Editing a nanobody against an HMA domain-containing protein

The target, an HMA domain-containing protein, had this sequence: MTQLEVLYRYEQHPTEAAMLALGNAREVYGVRRIHIDKEWKTILVEYDATRLNKQVVSQLLRRAGVDLVEEMPLIPPQPPAETPATSAAPAAPAK

The starting binder, a nanobody numbered sequentially along its chain, had this one: DVQLVESGGGLVQPGGSLRLSCAASESISNIPLLAWYRQGPGEQRELVAVISLFGRPNYADSVKGRFTISRDNAKNMVYLLMSNLRPEDTAVYYCNRYYGKPWGQGTQVTVSS

Backbone model:
Amino acid sequence: MTQLEVLYRYEQHPTEAAMLALGNAREVYGVRRIHIDKEWKTILVEYDATRLNKQVVSQLLRRAGVDLVEEMPLIPPQPPAETPATSAAPAAPAK
Amino acid sequence: DVQLVESGGGLVQPGGSLRLSCAASESISNIPLLAWYRQGPGEQRELVAVISLFGRPNYADSVKGRFTISRDNAKNMVYLLMSNLRPEDTAVYYCNRYYGKPWGQGTQVTVSS
């Protein structure tokens, strides 16, 4: 059993209907735990990677009514120490 | 507004071990992500390890298998156990929320033969 986590940022606070739908999403096979931080507008989901993937999790959240805007990395981005481009120029405009 | 104070740094030889501690001024039990960062001289601060409130750690590739992050919500503590240290691990280490803004003083780790 492989448990993974994914972190999303959302923009608009979920409606009461979306919060109820998220309660039902916790019952979906492969969804283990969901934590919503309203102060920081994040949603953290623990899921069974043998049953689900990030794409399905994001679809479940959007179907519940969560206004997802981005996935936030939980694994530190590997700065390419031998960066072929300036993408590791972190401050930066390197996009 | 949680304040985080780092401690446990020092001078060690390559291959040595240290445990860093981070004491929080308030409860951390509802903070979804807590992290250790490091910054070497003239370098940018980099994320080293993250631990979720579900207890799952994630590590930078450069420290995977050597460092262990943990959190003790009951004691409001975050730890970083560093093993098999290398000279390139020399840095000031900081504890913060993943999105945290005020940085503490940090704790210096120096790995030198």

The site combined a strand surface, including target E5, L7, H35, T42 and L44, with loops carrying E39, W40 and the proline-rich stretch from P73 to Q78. At the start, the binder's CDR1 lay against target L7, D37 and L74, its CDR2 covered the area around E5 and H35, and its CDR3 reached W40, M72 and P73.

Every structure and outcome here was computed, and none was measured. Each mutant was made from the working design, the best binder so far, and compared with it.

Following L53Y, F54R and Y59L in CDR2, the binder was predicted to bind far more weakly. Binder L53 had rested on target H35, while F54 spanned target E5, R33, H35, L44 and E46, and Y59 only grazed target I75. The mutant had no reliable pose. Losing the broad phenylalanine contact was a plausible cause, though not an isolated one.

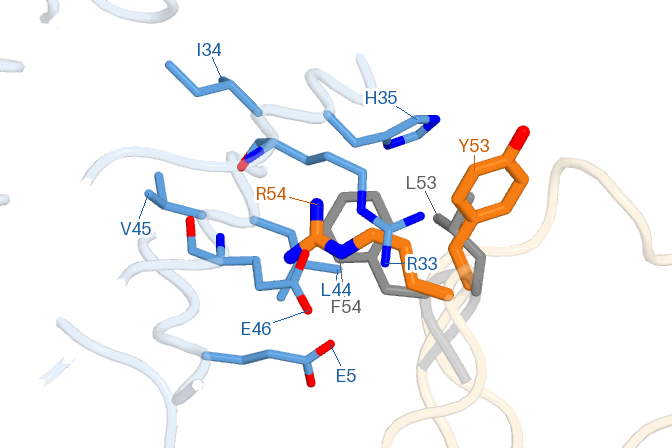
F54R and L53Y laid onto the earlier pose near target E5, R33, H35, L44 and E46, with old side chains gray, new ones orange and target residues blue. Throughout, dashed lines are the polar contacts of just the one model drawn; a bond that most other predictions lack is treated as absent in the text.

Introducing L33R in CDR1 and Y99K in CDR3 lowered predicted binding. The binder's leucine had packed against target L7 and L74, and its tyrosine against M72. The new complex was too uncertain to interpret, but burying a charge between two leucines would usually be costly.

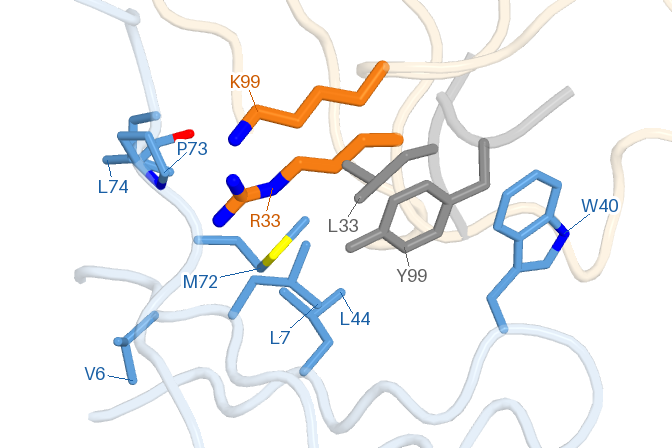
L33R and Y99K near target L7, M72 and L74.

It seemed from the prediction that the N30G, Y98H and Y99T mutant bound about as strongly as the working design. Binder position 30 stayed at the fringe. H98 gave up the tyrosine's hydrogen bond to the target P73 backbone but packed against M72 and P76, while T99 only brushed M72. Binder V50 also reached target P76, so gains may have offset losses. The edits were not kept.

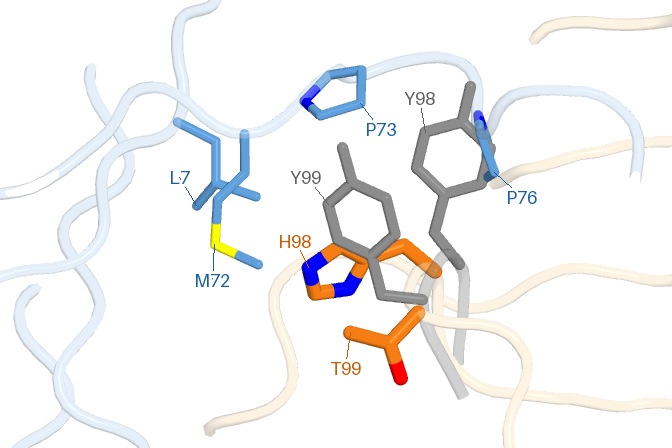
Y98H and Y99T near target M72, P73 and P76, with the old binder laid onto the new pose.

For P32T, F54V and Y98W, the computed verdict was strongly detrimental. The replaced binder residues had touched target D37, the patch around L44, and P73, respectively. No dependable pose emerged. Valine offers much less surface than phenylalanine, but any of these edits could have contributed.

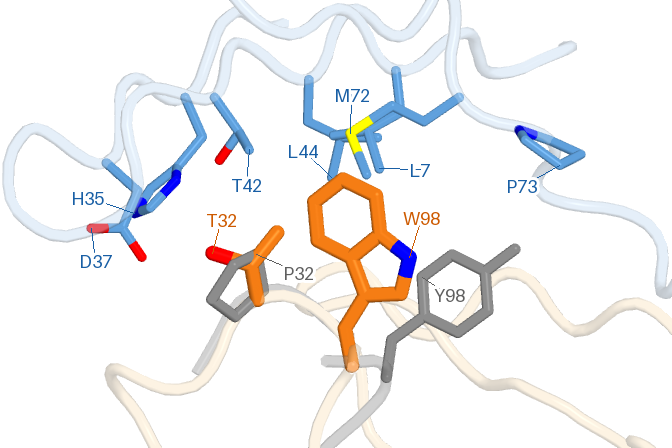
Y98W and P32T laid onto the earlier pose near target D37, T42, M72 and P73.

The bottom line on F54K and R56E was much poorer predicted binding. Besides removing the ring, this mutant lost binder R56, which had hydrogen-bonded to the target Q3 backbone and lain against E5. Its placement was uncertain, though a glutamate beside target E5 could well have been repelled.

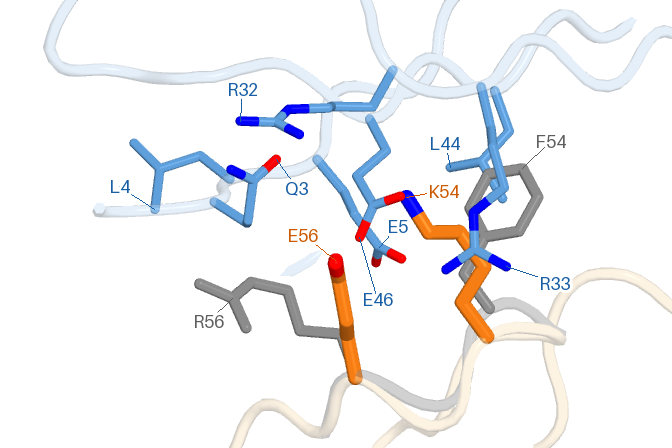
F54K and R56E laid onto the earlier pose near target Q3, E5, R33 and E46.

Following N30S, L53Q and Y99I, the binder was expected to bind more weakly. Binder N30 had made little contact, whereas L53 and Y99 had covered target H35 and M72. Polar glutamine may have been a poor substitute against the histidine ring, but without a trustworthy pose the cause stayed open.

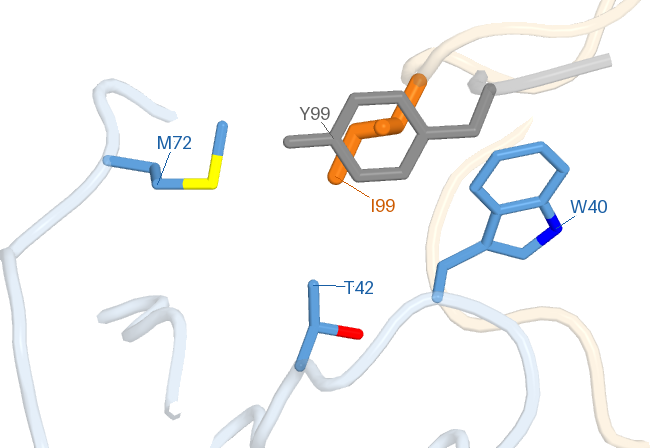
Y99I near target W40, T42 and M72.

Introducing Y98L and Y99F left predicted binding essentially intact. Binder F99 still packed against target M72, while L98 lost the contacts with P73 and only skimmed L74. Apparently neither tyrosine hydroxyl was indispensable. The working design stayed unchanged.

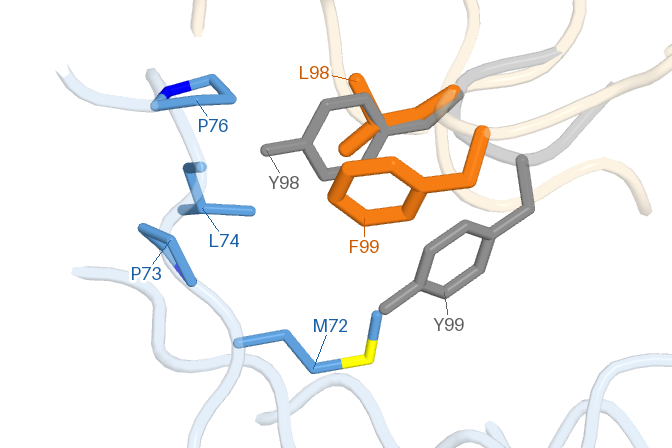
Y99F and Y98L near target M72, P73 and L74, with the old binder laid onto the new pose.

The S52N, N58T and Y98Q mutant seemed, in the model, to bind far less strongly than the working design. Binder S52 had hydrogen-bonded to target E5, N58 had rested on I75, and Y98 on P73. No credible pose showed what replaced these contacts. Since position 98 had tolerated other residues, suspicion fell more on the CDR2 edits.

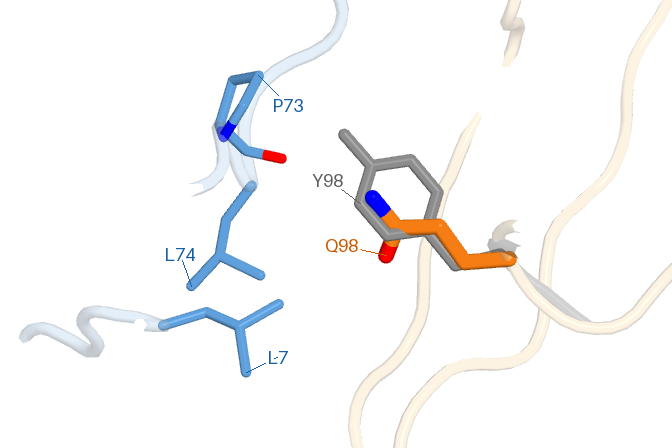
Y98Q laid onto the earlier pose near target L7, P73 and L74.

For P32N in CDR1, the computed verdict was beneficial. The binder's proline had simply leaned on target D37. Asparagine packed against target L7 and L44 and hydrogen-bonded to H35 and T42, through both their backbones and their side chains. Its compact amide can donate and accept hydrogen bonds, which proline's side chain cannot, and this probably explained the gain. The mutant became the working design.

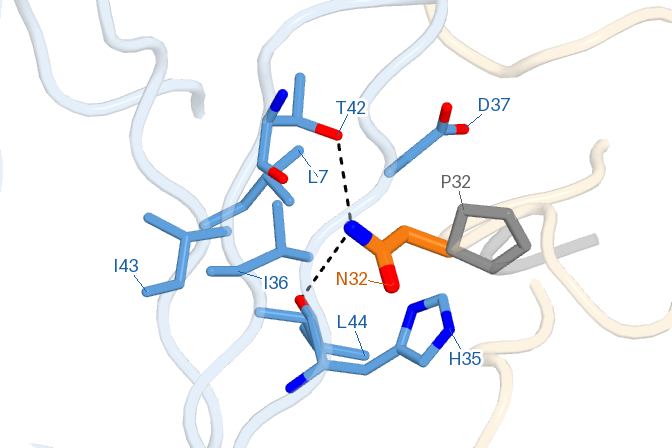
P32N among target L7, H35, D37, T42 and L44.

The bottom line on N32K and R56L was much poorer predicted binding. These edits removed the binder's amide at target H35 and T42 and the arginine that bonded to the Q3 backbone. The pose was unreliable, but long, donor-only lysine seemed unlikely to reproduce the asparagine's network, and leucine's side chain cannot form hydrogen bonds.

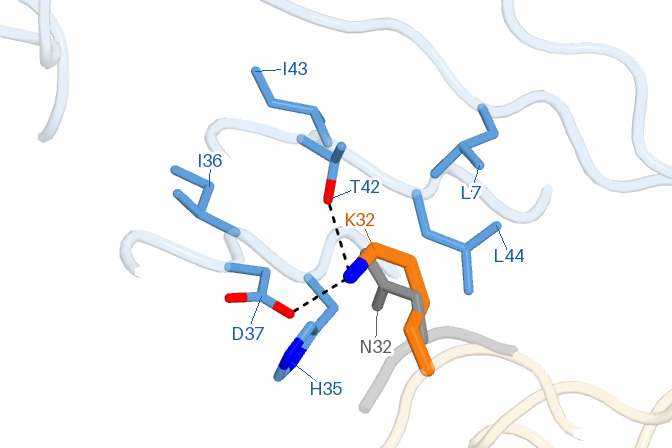
N32K among target L7, H35, T42 and L44.

Following R97W and Y98T in CDR3, modelled binding was weaker. Binder R97 had formed a salt bridge with target E39 and packed against W40, which the tryptophan hardly reached. T98 traded target P73 for P76. The binder shifted, gaining contacts at target I75 and P76 while its N32 lost its bonds to the H35 and T42 backbones. The new packing apparently did not compensate.

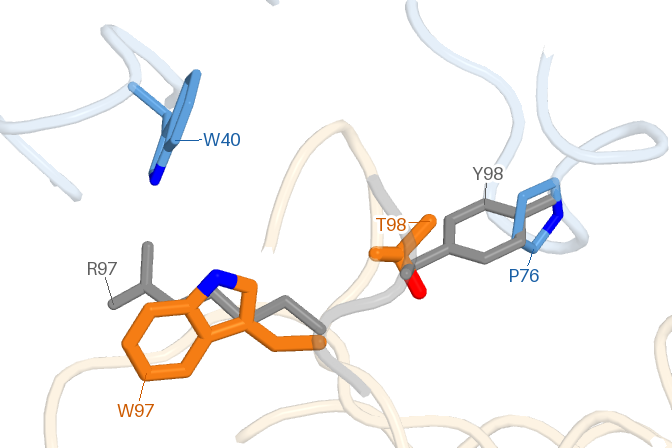
Y98T and R97W near target W40 and P76, with the old binder laid onto the new pose.

Introducing L33W, R56Y and Y98F lowered predicted binding. Locally the edits looked productive: binder W33 added packing on target P76 and a bond to the L74 backbone, Y56 hydrogen-bonded to E46, and F98 moved onto I75, P76 and Q78. However, the pose shifted and binder N32 lost its bonds to target H35. Bulkier side chains may have pushed it out of register.

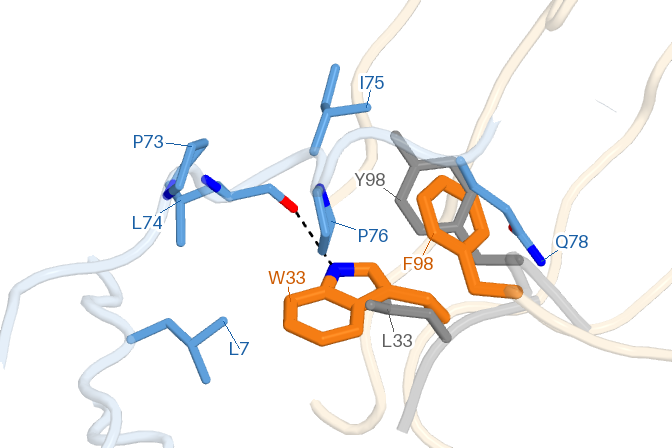
Y98F and L33W near target L7, L74, I75, P76 and Q78, with the old binder laid onto the new pose.

The S52D and F54L mutant appeared in the prediction to bind far less strongly than the working design, and could not be placed with confidence. Aspartate put a negative charge where the binder's serine had bonded to target E5, and leucine replaced the flat ring lying across target R33, I34, H35, L44 and E46. Repulsion, poorer packing or both could have been responsible.

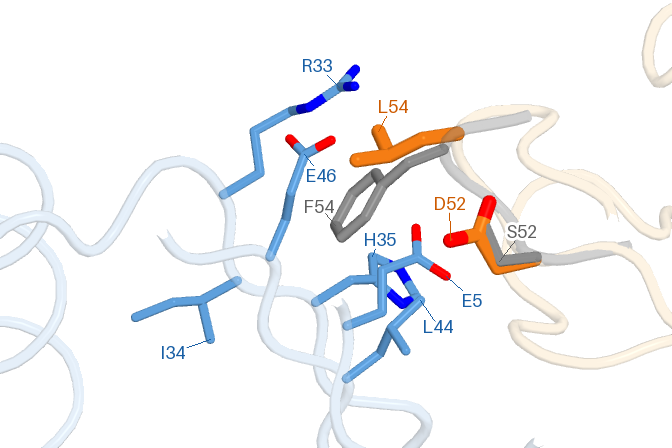
F54L and S52D laid onto the earlier pose near target E5, H35, L44 and E46.

For L33I and Y99R, the computed verdict was strongly beneficial. Binder I33 retained the packing on target L7 and L74, and binder N58 picked up L74 too. R99 still lay against target M72 while adding a salt bridge to E70. Arginine suited this spot chemically, with a long nonpolar stem and a charged tip, although its share of the gain was not isolated. Lysine had appeared here in a losing mutant, but alongside L33R. Both edits were carried forward.

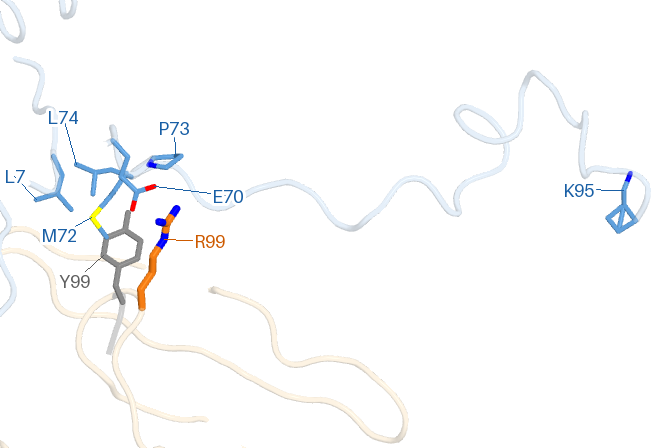
Y99R near target E70, M72 and L74.

The bottom line on N30H, I33V and L53I was improved predicted binding. Binder N30 had been marginal, whereas H30 hydrogen-bonded to target E39. V33 kept the contacts with target L7 and L74, and I53 kept H35, though binder R97 lost a salt bridge with target D37. The new hydrogen bond was a possible source of the gain, as was a subtler aliphatic fit. All three edits joined the working design.

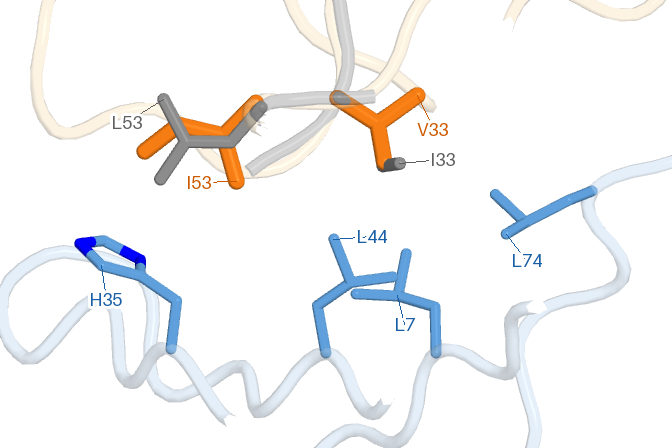
I33V and L53I near target L7, H35, L44 and L74.

Following N32F, the binder was predicted to bind far more weakly. The ring packed against target L7, D37, W40 and T42 but made none of the asparagine's hydrogen bonds. Binder H30 also lost target E39, and V33 lost L7, despite new contacts in CDR2. This single edit suggested that hydrophobic bulk could not replace a well-fitted polar group.

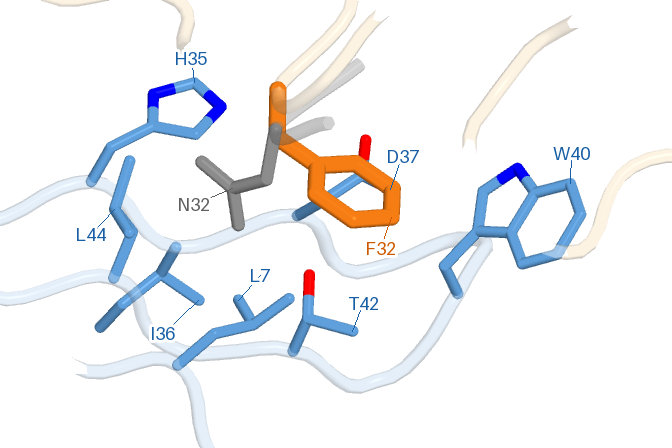
N32F among target L7, H35, D37, W40 and T42.

Introducing N32V and F54V sharply lowered predicted binding. Binder V32 touched target D37 and L44 without hydrogen bonding, and V54 kept only H35 and E46 from the ring's broad footprint. Binder R97 regained its salt bridge with target D37, which apparently could not offset these losses.

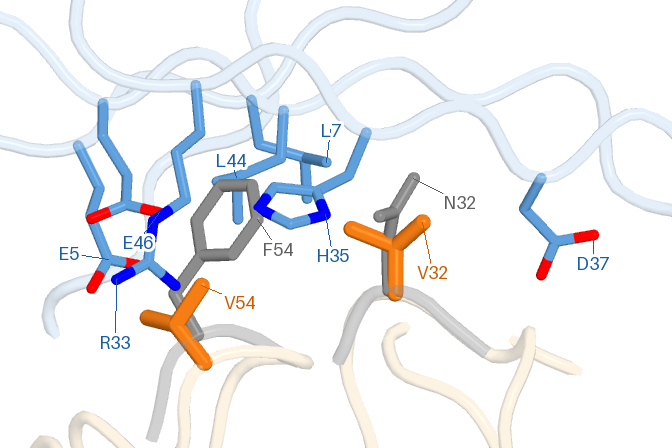
N32V and F54V near target H35, D37, L44 and E46.

It seemed from the model that the N58V and R97A mutant bound far less strongly than the working design. Binder V58 held target I75 but lost L74, and A97 was too short to replace the arginine against W40. Binder R56 gained a salt bridge with target E46, yet thinner coverage of both target loops probably mattered more.

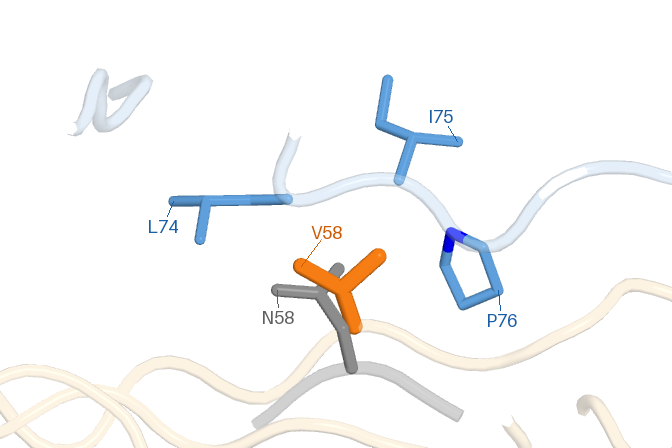
N58V near target L74, I75 and P76.

For I31Y, N58E and R99E, the computed verdict was detrimental. Binder Y31 reached target W40, where isoleucine had only grazed D37, but E58 largely withdrew from L74 and I75. E99 kept target M72 and lost the salt bridge to E70. The charge reversal was a likely contributor, though it was not tested alone.

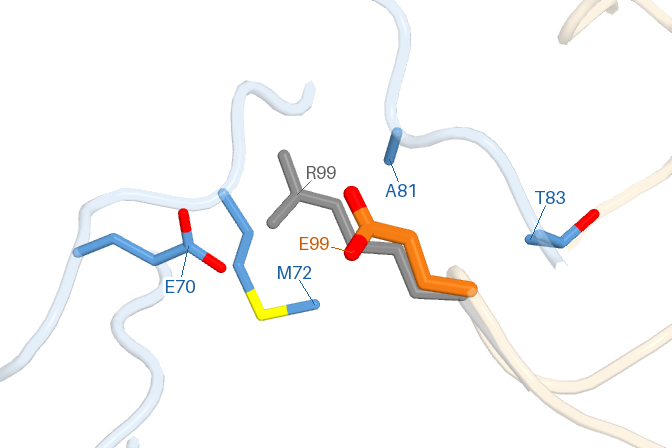
R99E near target E70 and M72, with the old binder laid onto the new pose.

The best design overall carried N30H, P32N, L33V, L53I and Y99R. It had a confidently modelled interface and was predicted to bind far better than the starting nanobody.

Its sequence was: DVQLVESGGGLVQPGGSLRLSCAASESISHINVLAWYRQGPGEQRELVAVISIFGRPNYADSVKGRFTISRDNAKNMVYLLMSNLRPEDTAVYYCNRYRGKPWGQGTQVTVSS

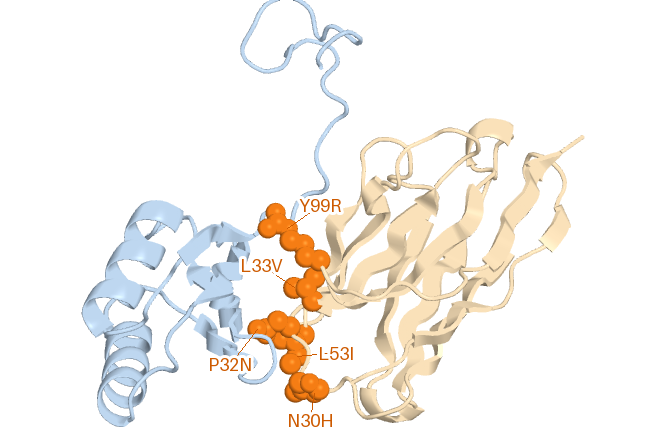
The whole final complex, with the target pale blue, the binder pale orange and side chains that differ from the start shown as orange spheres.

The predictions favored, most clearly, asparagine at binder position 32, hydrogen-bonded to target H35 and T42. They also favored phenylalanine at 54 across the strand surface: every mutant replacing it did far worse, although each carried other edits. Modest aliphatic side chains suited binder position 33, against target L7 and L74, and position 53, against H35.

Around this core, the preferred binder complemented the target's acidic residues, with H30 at target E39, S52 at E5 and R99 at E70. It also kept R56 at the target Q3 backbone, N58 on L74 and I75, and R97 on W40, although evidence for all these positions came from combined edits. Binder position 98 was more forgiving, accepting histidine or leucine in some combinations.

The predictions argued against bulky or nonpolar replacements at binder position 32, charge or a large ring at 33, and acidic side chains facing target E5 or E70. Extra packing did not pay when it came at the expense of the hydrogen bonds made by binder N32.